The target was the BRCT domain of DNA ligase from Alkaliphilus oremlandii. Its site consisted mainly of loops and the helices and strands beside them, and the binder was an antibody Fv. All complexes were computer models, and every binding outcome was predicted from them rather than measured.

Target sequence: QQENIFLGKTVVVTGTLEKYGRKEIKELLEKLGAKVTGSVSKNTDFLLAGEAAGSKLEKAMEIIASGVETSLRIISEAEFEAML

Starting design: VH: EVQLVESGGGLVQPGGSLRLSCAASGFKLYYFRMNWVRQAPGKGLEWVGEIDTLIGGSTTHYAESVKGRFTISRDDSKNSLYLQMNSLKTEDTAVYYCARIMKFSFEPDGEDKPEDPWGQGTTVTVSS VL: DIVMTQTPLSLSVTPGQPASISCKSSQSLVFHRGRNLLNWVLQKPGQSPQRLIYEASNRDSGVPDRFSGSGSGTDFTLKISRVEAEDVGVYYCMQIYSLITFGQGTKLEIK

Predicted starting complex, target first:
Amino acid sequence: QQENIFLGKTVVVTGTLEKYGRKEIKELLEKLGAKVTGSVSKNTDFLLAGEAAGSKLEKAMEIIASGVETSLRIISEAEFEAML
Amino acid sequence: EVQLVESGGGLVQPGGSLRLSCAASGFKLYYFRMNWVRQAPGKGLEWVGEIDTLIGGSTTHYAESVKGRFTISRDDSKNSLYLQMNSLKTEDTAVYYCARIMKFSFEPDGEDKPEDPWGQGTTVTVSS
Amino acid sequence: DIVMTQTPLSLSVTPGQPASISCKSSQSLVFHRGRNLLNWVLQKPGQSPQRLIYEASNRDSGVPDRFSGSGSGTDFTLKISRVEAEDVGVYYCMQIYSLITFGQGTKLEIK
Repeated sequence: QQENIFLGKTVVVTGTLEKYGRKEIKELLEKLGAKVTGSVSKNTDFLLAGEAAGSKLEKAMEIIASGVETSLRIISEAEFEAML
Repeated sequence: EVQLVESGGGLVQPGGSLRLSCAASGFKLYYFRMNWVRQAPGKGLEWVGEIDTLIGGSTTHYAESVKGRFTISRDDSKNSLYLQMNSLKTEDTAVYYCARIMKFSFEPDGEDKPEDPWGQGTTVTVSS
Repeated sequence: DIVMTQTPLSLSVTPGQPASISCKSSQSLVFHRGRNLLNWVLQKPGQSPQRLIYEASNRDSGVPDRFSGSGSGTDFTLKISRVEAEDVGVYYCMQIYSLITFGQGTKLEIK
């Protein structure tokens, strides 16, 4: 198991990505050792957001702005690729 | 239910400036890559430029014909897109549209429908 | 920039007859996962452009099934199996593979 930024992390995907379909990105993240979930919470480590993002992005921004202790980061597809 | 409405067109002399506005309703602009497209009288459609999503960094790109003279911006609090046009030329005379143009078909968990709305257009005439 | 070439630039069609419009790109529009990033857009008289076909072959919501798109790579076709009076307007192919560019447009007229 190679070390990477996503190993042991909880990731939510929202919106439309350019290089990956939803099944494809889920499989890639799971291969990296991430847990892919459908809901954003303070325990989510990354929200990977593409175009046409919706309520999951709003929820993530709300959690971050609230000041609760969280490791949650909102990342773009370009940022995701730079982190591989 | 989604709608785009352009305004700010008018008559201007060569070398002048205008600022076009595009007000969006029914969706948040910053979720989408947004475009300006123009159409000169009796001619076809010509892409002017784009601004990327907020998460994509709001980066802009321009057609070579307008690069350095036009600037696209977005005010997220007003849900509005702008086109600042400087050093206008007669060949900039056109109807200007703002448009939401998605690169890919909609993925299942998006909240918005996969529409590519265009505004009604606003006319810019650059003439001596 | 990717150059989009449409033929013909003008069509005059008897109602009920088929129409076919060709669009060629100066480079392949095939993106990741085999997706062809080519749309067809219709501008009816006095109206703003509206999308008909996305990703080469998919009809937009509300577009009649007499419209079909086909092709891959650099060669694309829009067909109307039975032209109706409401189909008049200018049809553009549009690539979104890179910075957007349009074909010259094809004006469809009745009779």

Binder residues are labelled heavy or light and numbered sequentially along each chain; residues without a chain label belong to the target. At the start, heavy CDR-H1 lay along the loop from E51 to G54, heavy CDR-H2 met a largely hydrophobic patch around L57 and I74, and heavy CDR-H3 and light CDR-L1 covered the stretch from T16 to E24. Each variant was built on and compared with the template, the best design so far.

Heavy I55V, in CDR-H2, was expected to help, and the variant became the template. Valine packed against A49, L57, I74 and S76 as isoleucine had, while heavy F104 lost its contact with T16. The shorter side chain covered the same patch, but the contacts did not explain its advantage.

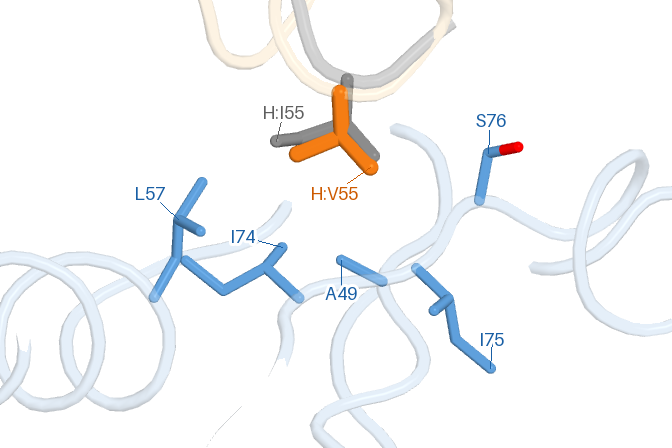
Heavy I55V, with the old side chain in gray, the new one in orange, and target A49, L57, I74, I75 and S76 in blue. Each close-up shows one of several predicted models, with close polar atoms joined by dashes; a bond that most other predictions lack is treated as absent in the text.

Together, heavy K103N and heavy F104S in CDR-H3 were expected to help, and both were kept. At heavy 103, lysine in the template and asparagine in the variant only grazed E18 and E51. Heavy 104 traded ring packing against E18 for hydrogen bonds to T16 and E51, and heavy S105 gained a backbone hydrogen bond with L17. A smaller residue may have let the loop settle closer, although neither swap was isolated.

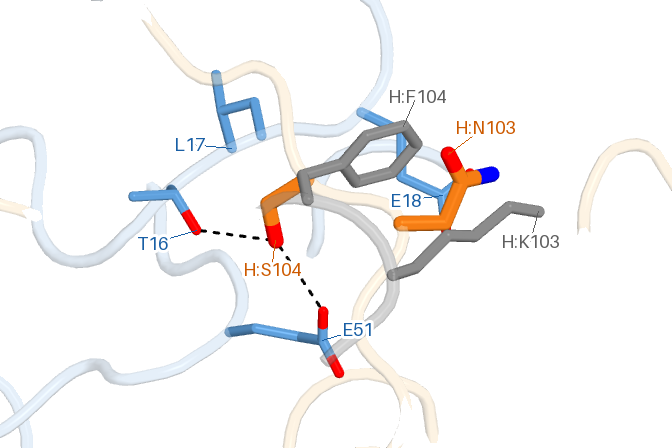
Heavy F104S and heavy K103N with target T16, L17, E18 and E51.

Pairing heavy S105I with light F31S was expected to hurt badly. In the template, heavy S105 bonded to the L17 backbone and light F31 rested against E18 and K19. The variant could not be placed reliably on the target, leaving its contacts and each swap's share of the loss unknown.

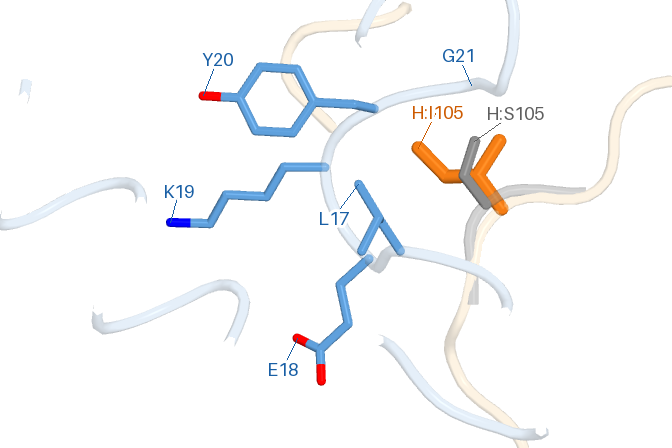
Heavy S105I beside the target stretch from L17 to G21.

Light R33Y, in CDR-L1, was expected to hurt greatly. Tyrosine still lay against E24 but could not replace the arginine's salt bridge, suggesting that this acidic spot needed an opposite charge more than bulk.

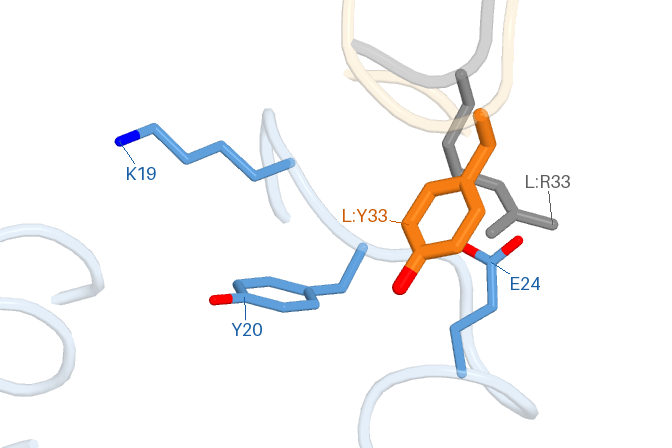
Light R33Y with target K19, Y20 and E24.

In CDR-H1, heavy R33N was expected to hurt severely. The arginine had formed a salt bridge with E18 while its backbone bonded to E51. No dependable binding arrangement emerged for the variant, but a short, neutral asparagine could not have supplied that charge pair.

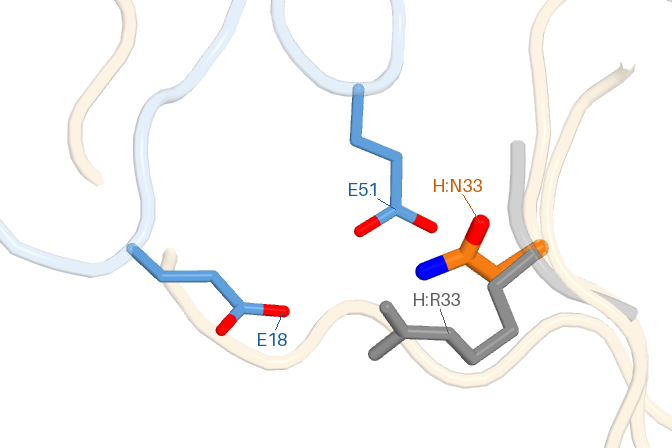
Heavy R33N with target E18 and E51.

Heavy S104G was expected to make little difference, and serine stayed. Glycine gave up the hydrogen bonds to T16 and E51 and only brushed T16 and L17, while heavy F32 gained contact with E51. The hydroxyl appeared dispensable, so small size may have been the more useful property here.

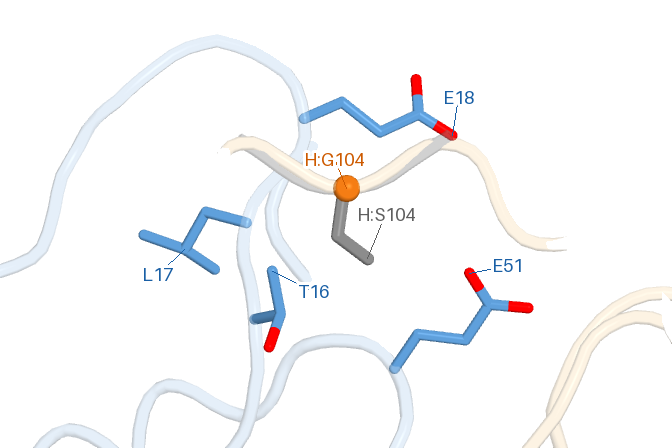
Heavy S104G among target T16, L17, E18 and E51.

The variant carrying heavy Y31S and light H32R was expected to hurt. Serine kept the backbone pairing with A52 and bonded to the A53 backbone, but lost the tyrosine's hydrogen bonds to G54 and E58 and its packing on G54, L57 and E58. Light R32 touched Y20 as well as K19. In CDR-H3, heavy N103 gained a bond to E18 while heavy S104 let go of T16 and E51. The loss could not be assigned to either swap.

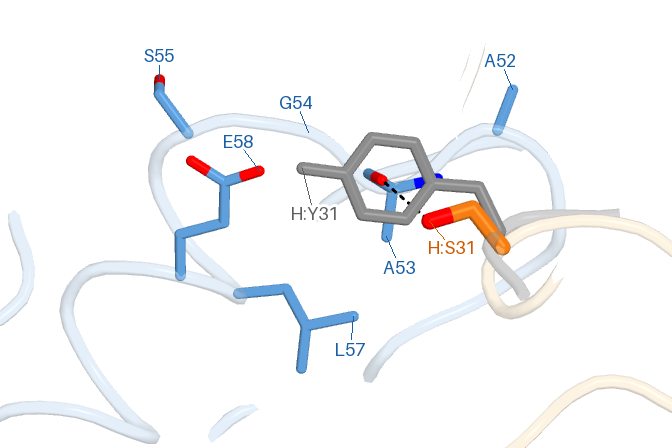
Heavy Y31S with target A52 to S55, L57 and E58.

Heavy Y31E was expected to help and was carried forward. Glutamate preserved the backbone pairing with A52 and the hydrogen bond to the G54 backbone, where a carboxylate can accept from an amide. It gave up the ring's packing and its bond to E58, and placed a like charge near that residue. Heavy Y30 also lost its bond to E58 but gained packing on L57, which may have compensated; the contacts did not fully explain the gain.

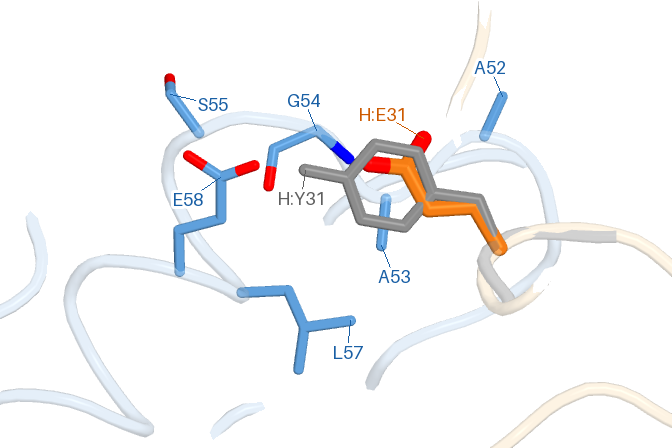
Heavy Y31E beside target A52 to S55, L57 and E58.

At the same position, heavy E31F was expected to hurt substantially. Phenylalanine kept the A52 backbone pairing and packed broadly, from A52 to G54 and against L57 and E58. However, the G54 hydrogen bond disappeared and heavy Y30 left L57. A polar link to this loop seemed to be worth more than added nonpolar surface.

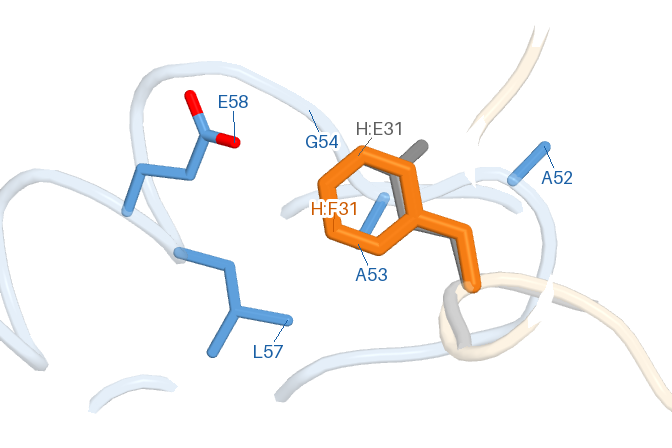
Heavy E31F with target A52, A53, G54, L57 and E58.

Light F31H was expected neither to help nor to hurt, leaving the template unchanged. Phenylalanine had packed against E18 and K19, whereas histidine scarcely reached E18. That packing probably contributed little.

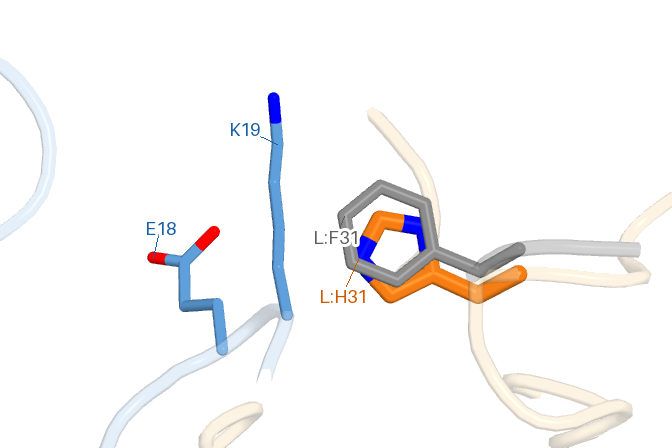
Light F31H next to target E18 and K19.

The swap heavy R33Y was expected to hurt sharply. Tyrosine retained the backbone hydrogen bond to E51 and packed against it, and the backbones of heavy N103 and heavy S104 also bonded to E51. These additions apparently could not make up for the missing salt bridge with E18.

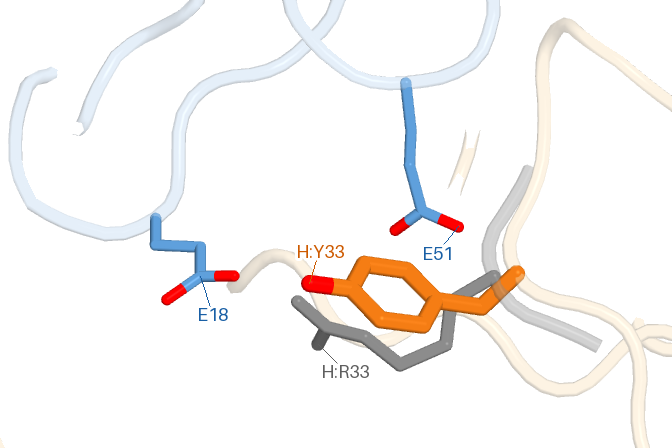
Heavy R33Y with target E18 and E51.

Combined, heavy M102H and heavy S105G were expected to hurt. Histidine replaced the methionine's packing on E51 with a hydrogen bond, and glycine lost the backbone bond with L17. Heavy S104 lost its bond to T16, while heavy F106 gained contact with G21. Glycine may have loosened CDR-H3, but the effects of the swaps were not separable.

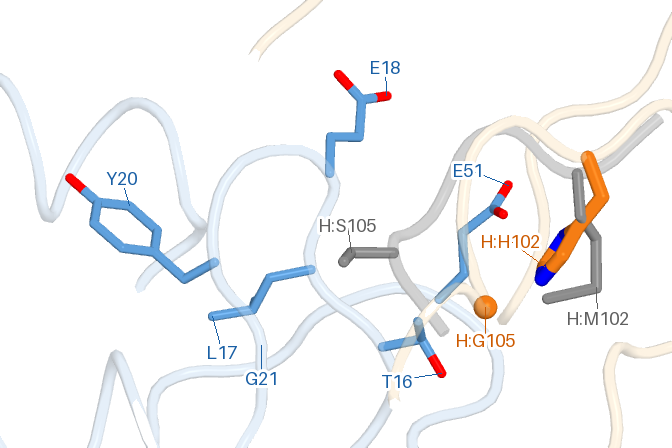
Heavy S105G and heavy M102H with target T16, L17, E18, Y20, G21 and E51.

Heavy V55I with heavy N103H left expected binding about level, and neither was kept. Isoleucine covered the same patch as valine, including I75. Histidine packed against E18 and bonded through its backbone to E51, where asparagine had made only marginal contact. Since valine had been favored earlier, opposing effects may have cancelled.

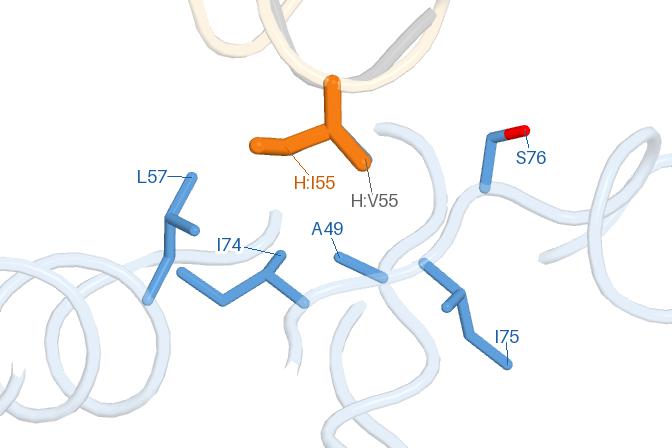
Heavy V55I among target A49, L57, I74, I75 and S76.

From heavy F106W, in CDR-H3, no real change was expected, and phenylalanine remained. Either ring rested against T16, and heavy F32 picked up contact with E51. The larger ring itself found no new partner.

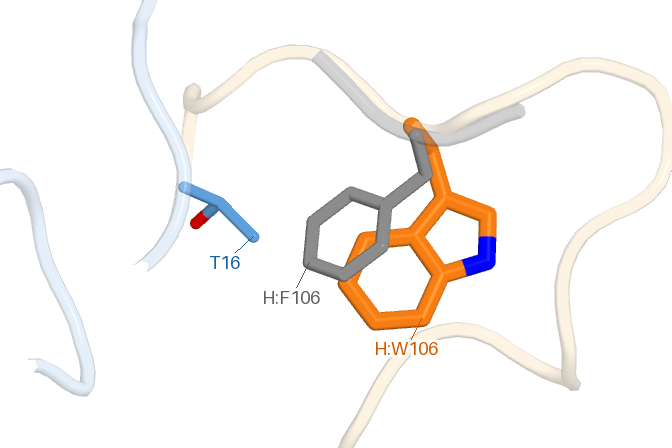
Heavy F106W beside target T16.

Heavy F32Y and heavy S104E, made together, were expected to hurt considerably. Heavy 32 packed on A52 with either ring. Glutamate at heavy 104 still touched T16, but lost the serine's hydrogen bonds and brought a negative charge close to E51; heavy Y30 also lost contact with L57. Bulk and repulsion at heavy 104 were plausible causes, though the tyrosine could not be excluded.

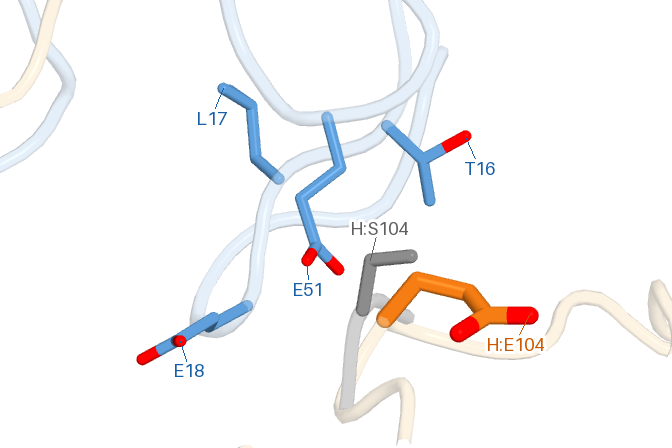
Heavy S104E with target T16, L17, E18 and E51.

Heavy N103R was expected to help, and it entered the template. Where asparagine had hardly engaged E18 or E51, arginine packed against E18 and formed a salt bridge with it. Its length and positive charge probably suited this carboxylate, which heavy R33 also held.

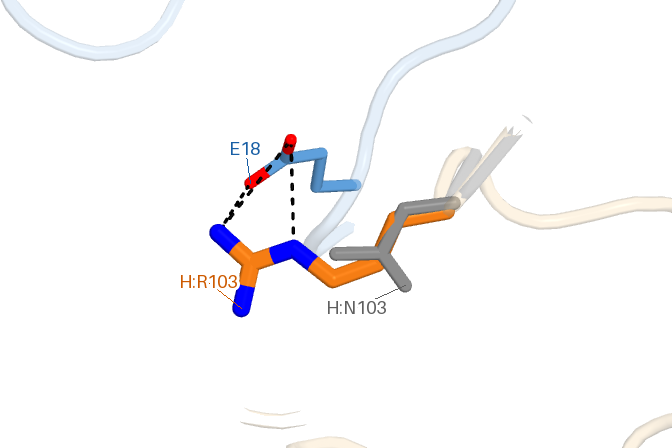
Heavy N103R beside target E18.

The pair heavy G56A and heavy S105R was expected to be roughly neutral and was not retained. Heavy 56, in CDR-H2, only skimmed S76 before and after. Arginine kept the backbone bond with L17 and added packing on G21 and a salt bridge with E24, while heavy Y30 regained its bond to E58. The contacts did not explain the lack of benefit.

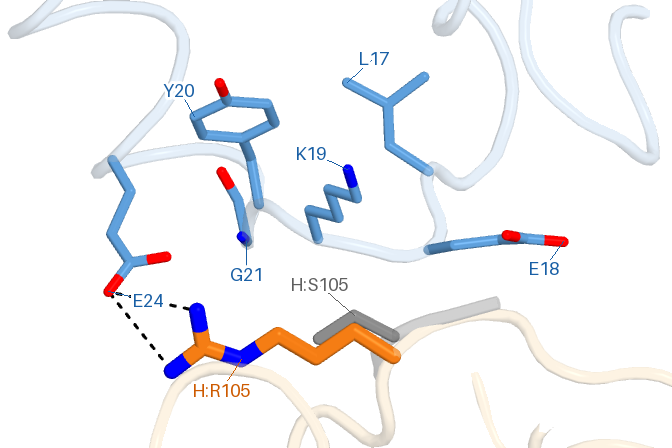
Heavy S105R with target L17 to G21 and E24.

Heavy R33N together with heavy M102N was expected to hurt a great deal. Heavy N33 kept the backbone bond to E51 but lacked the E18 salt bridge, and heavy N102 lost most of the methionine's contact with E51. Heavy R33N had been very damaging alone, so it may have accounted for this result.

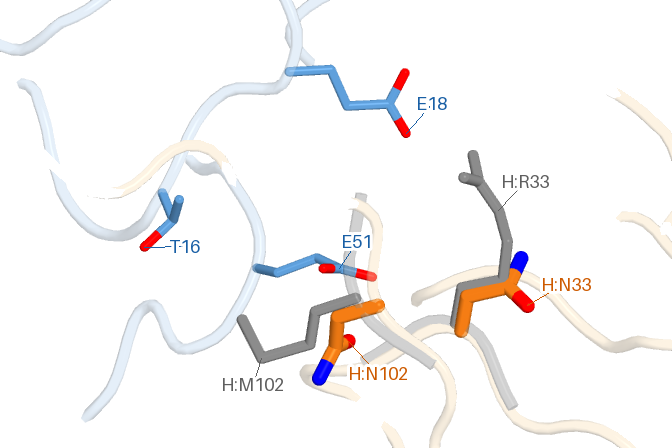
Heavy R33N and heavy M102N with target T16, E18 and E51.

The best design overall differed from the start by heavy Y31E, heavy I55V, heavy K103R (by way of asparagine) and heavy F104S. It was predicted to bind far better than the starting design, and its interface was modelled with confidence.

Final design: VH: EVQLVESGGGLVQPGGSLRLSCAASGFKLYEFRMNWVRQAPGKGLEWVGEIDTLVGGSTTHYAESVKGRFTISRDDSKNSLYLQMNSLKTEDTAVYYCARIMRSSFEPDGEDKPEDPWGQGTTVTVSS VL: DIVMTQTPLSLSVTPGQPASISCKSSQSLVFHRGRNLLNWVLQKPGQSPQRLIYEASNRDSGVPDRFSGSGSGTDFTLKISRVEAEDVGVYYCMQIYSLITFGQGTKLEIK

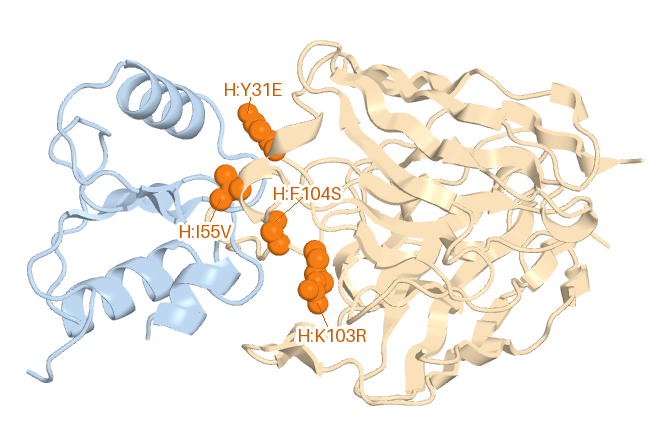
The whole final complex, with the target in pale blue, the binder in pale orange and the side chains that differ from the start as orange spheres.

The predictions favored arginines facing the target's glutamates: heavy R33 and heavy R103 at E18, and light R33 at E24. They also favored a side chain at heavy 31 able to hydrogen-bond to the G54 backbone, with glutamate the best tried, and a compact hydrophobic valine at heavy 55 against A49, L57 and I74 to S76. In CDR-H3, serine or glycine suited heavy 104, and the best design kept heavy M102 against E51 and the heavy 105 backbone paired with L17. Light 31 and heavy 106 each tolerated a different ring.

The predictions argued most clearly against neutral replacements for heavy R33 or light R33, and against phenylalanine at heavy 31. Glutamate at heavy 104 and isoleucine or glycine at heavy 105 also looked unfavorable, though they were seen only in paired swaps. Added contact alone was a poor guide: the modelled site appeared to prefer matched charges at E18 and E24 and hydrogen bonds to the backbone of its loops.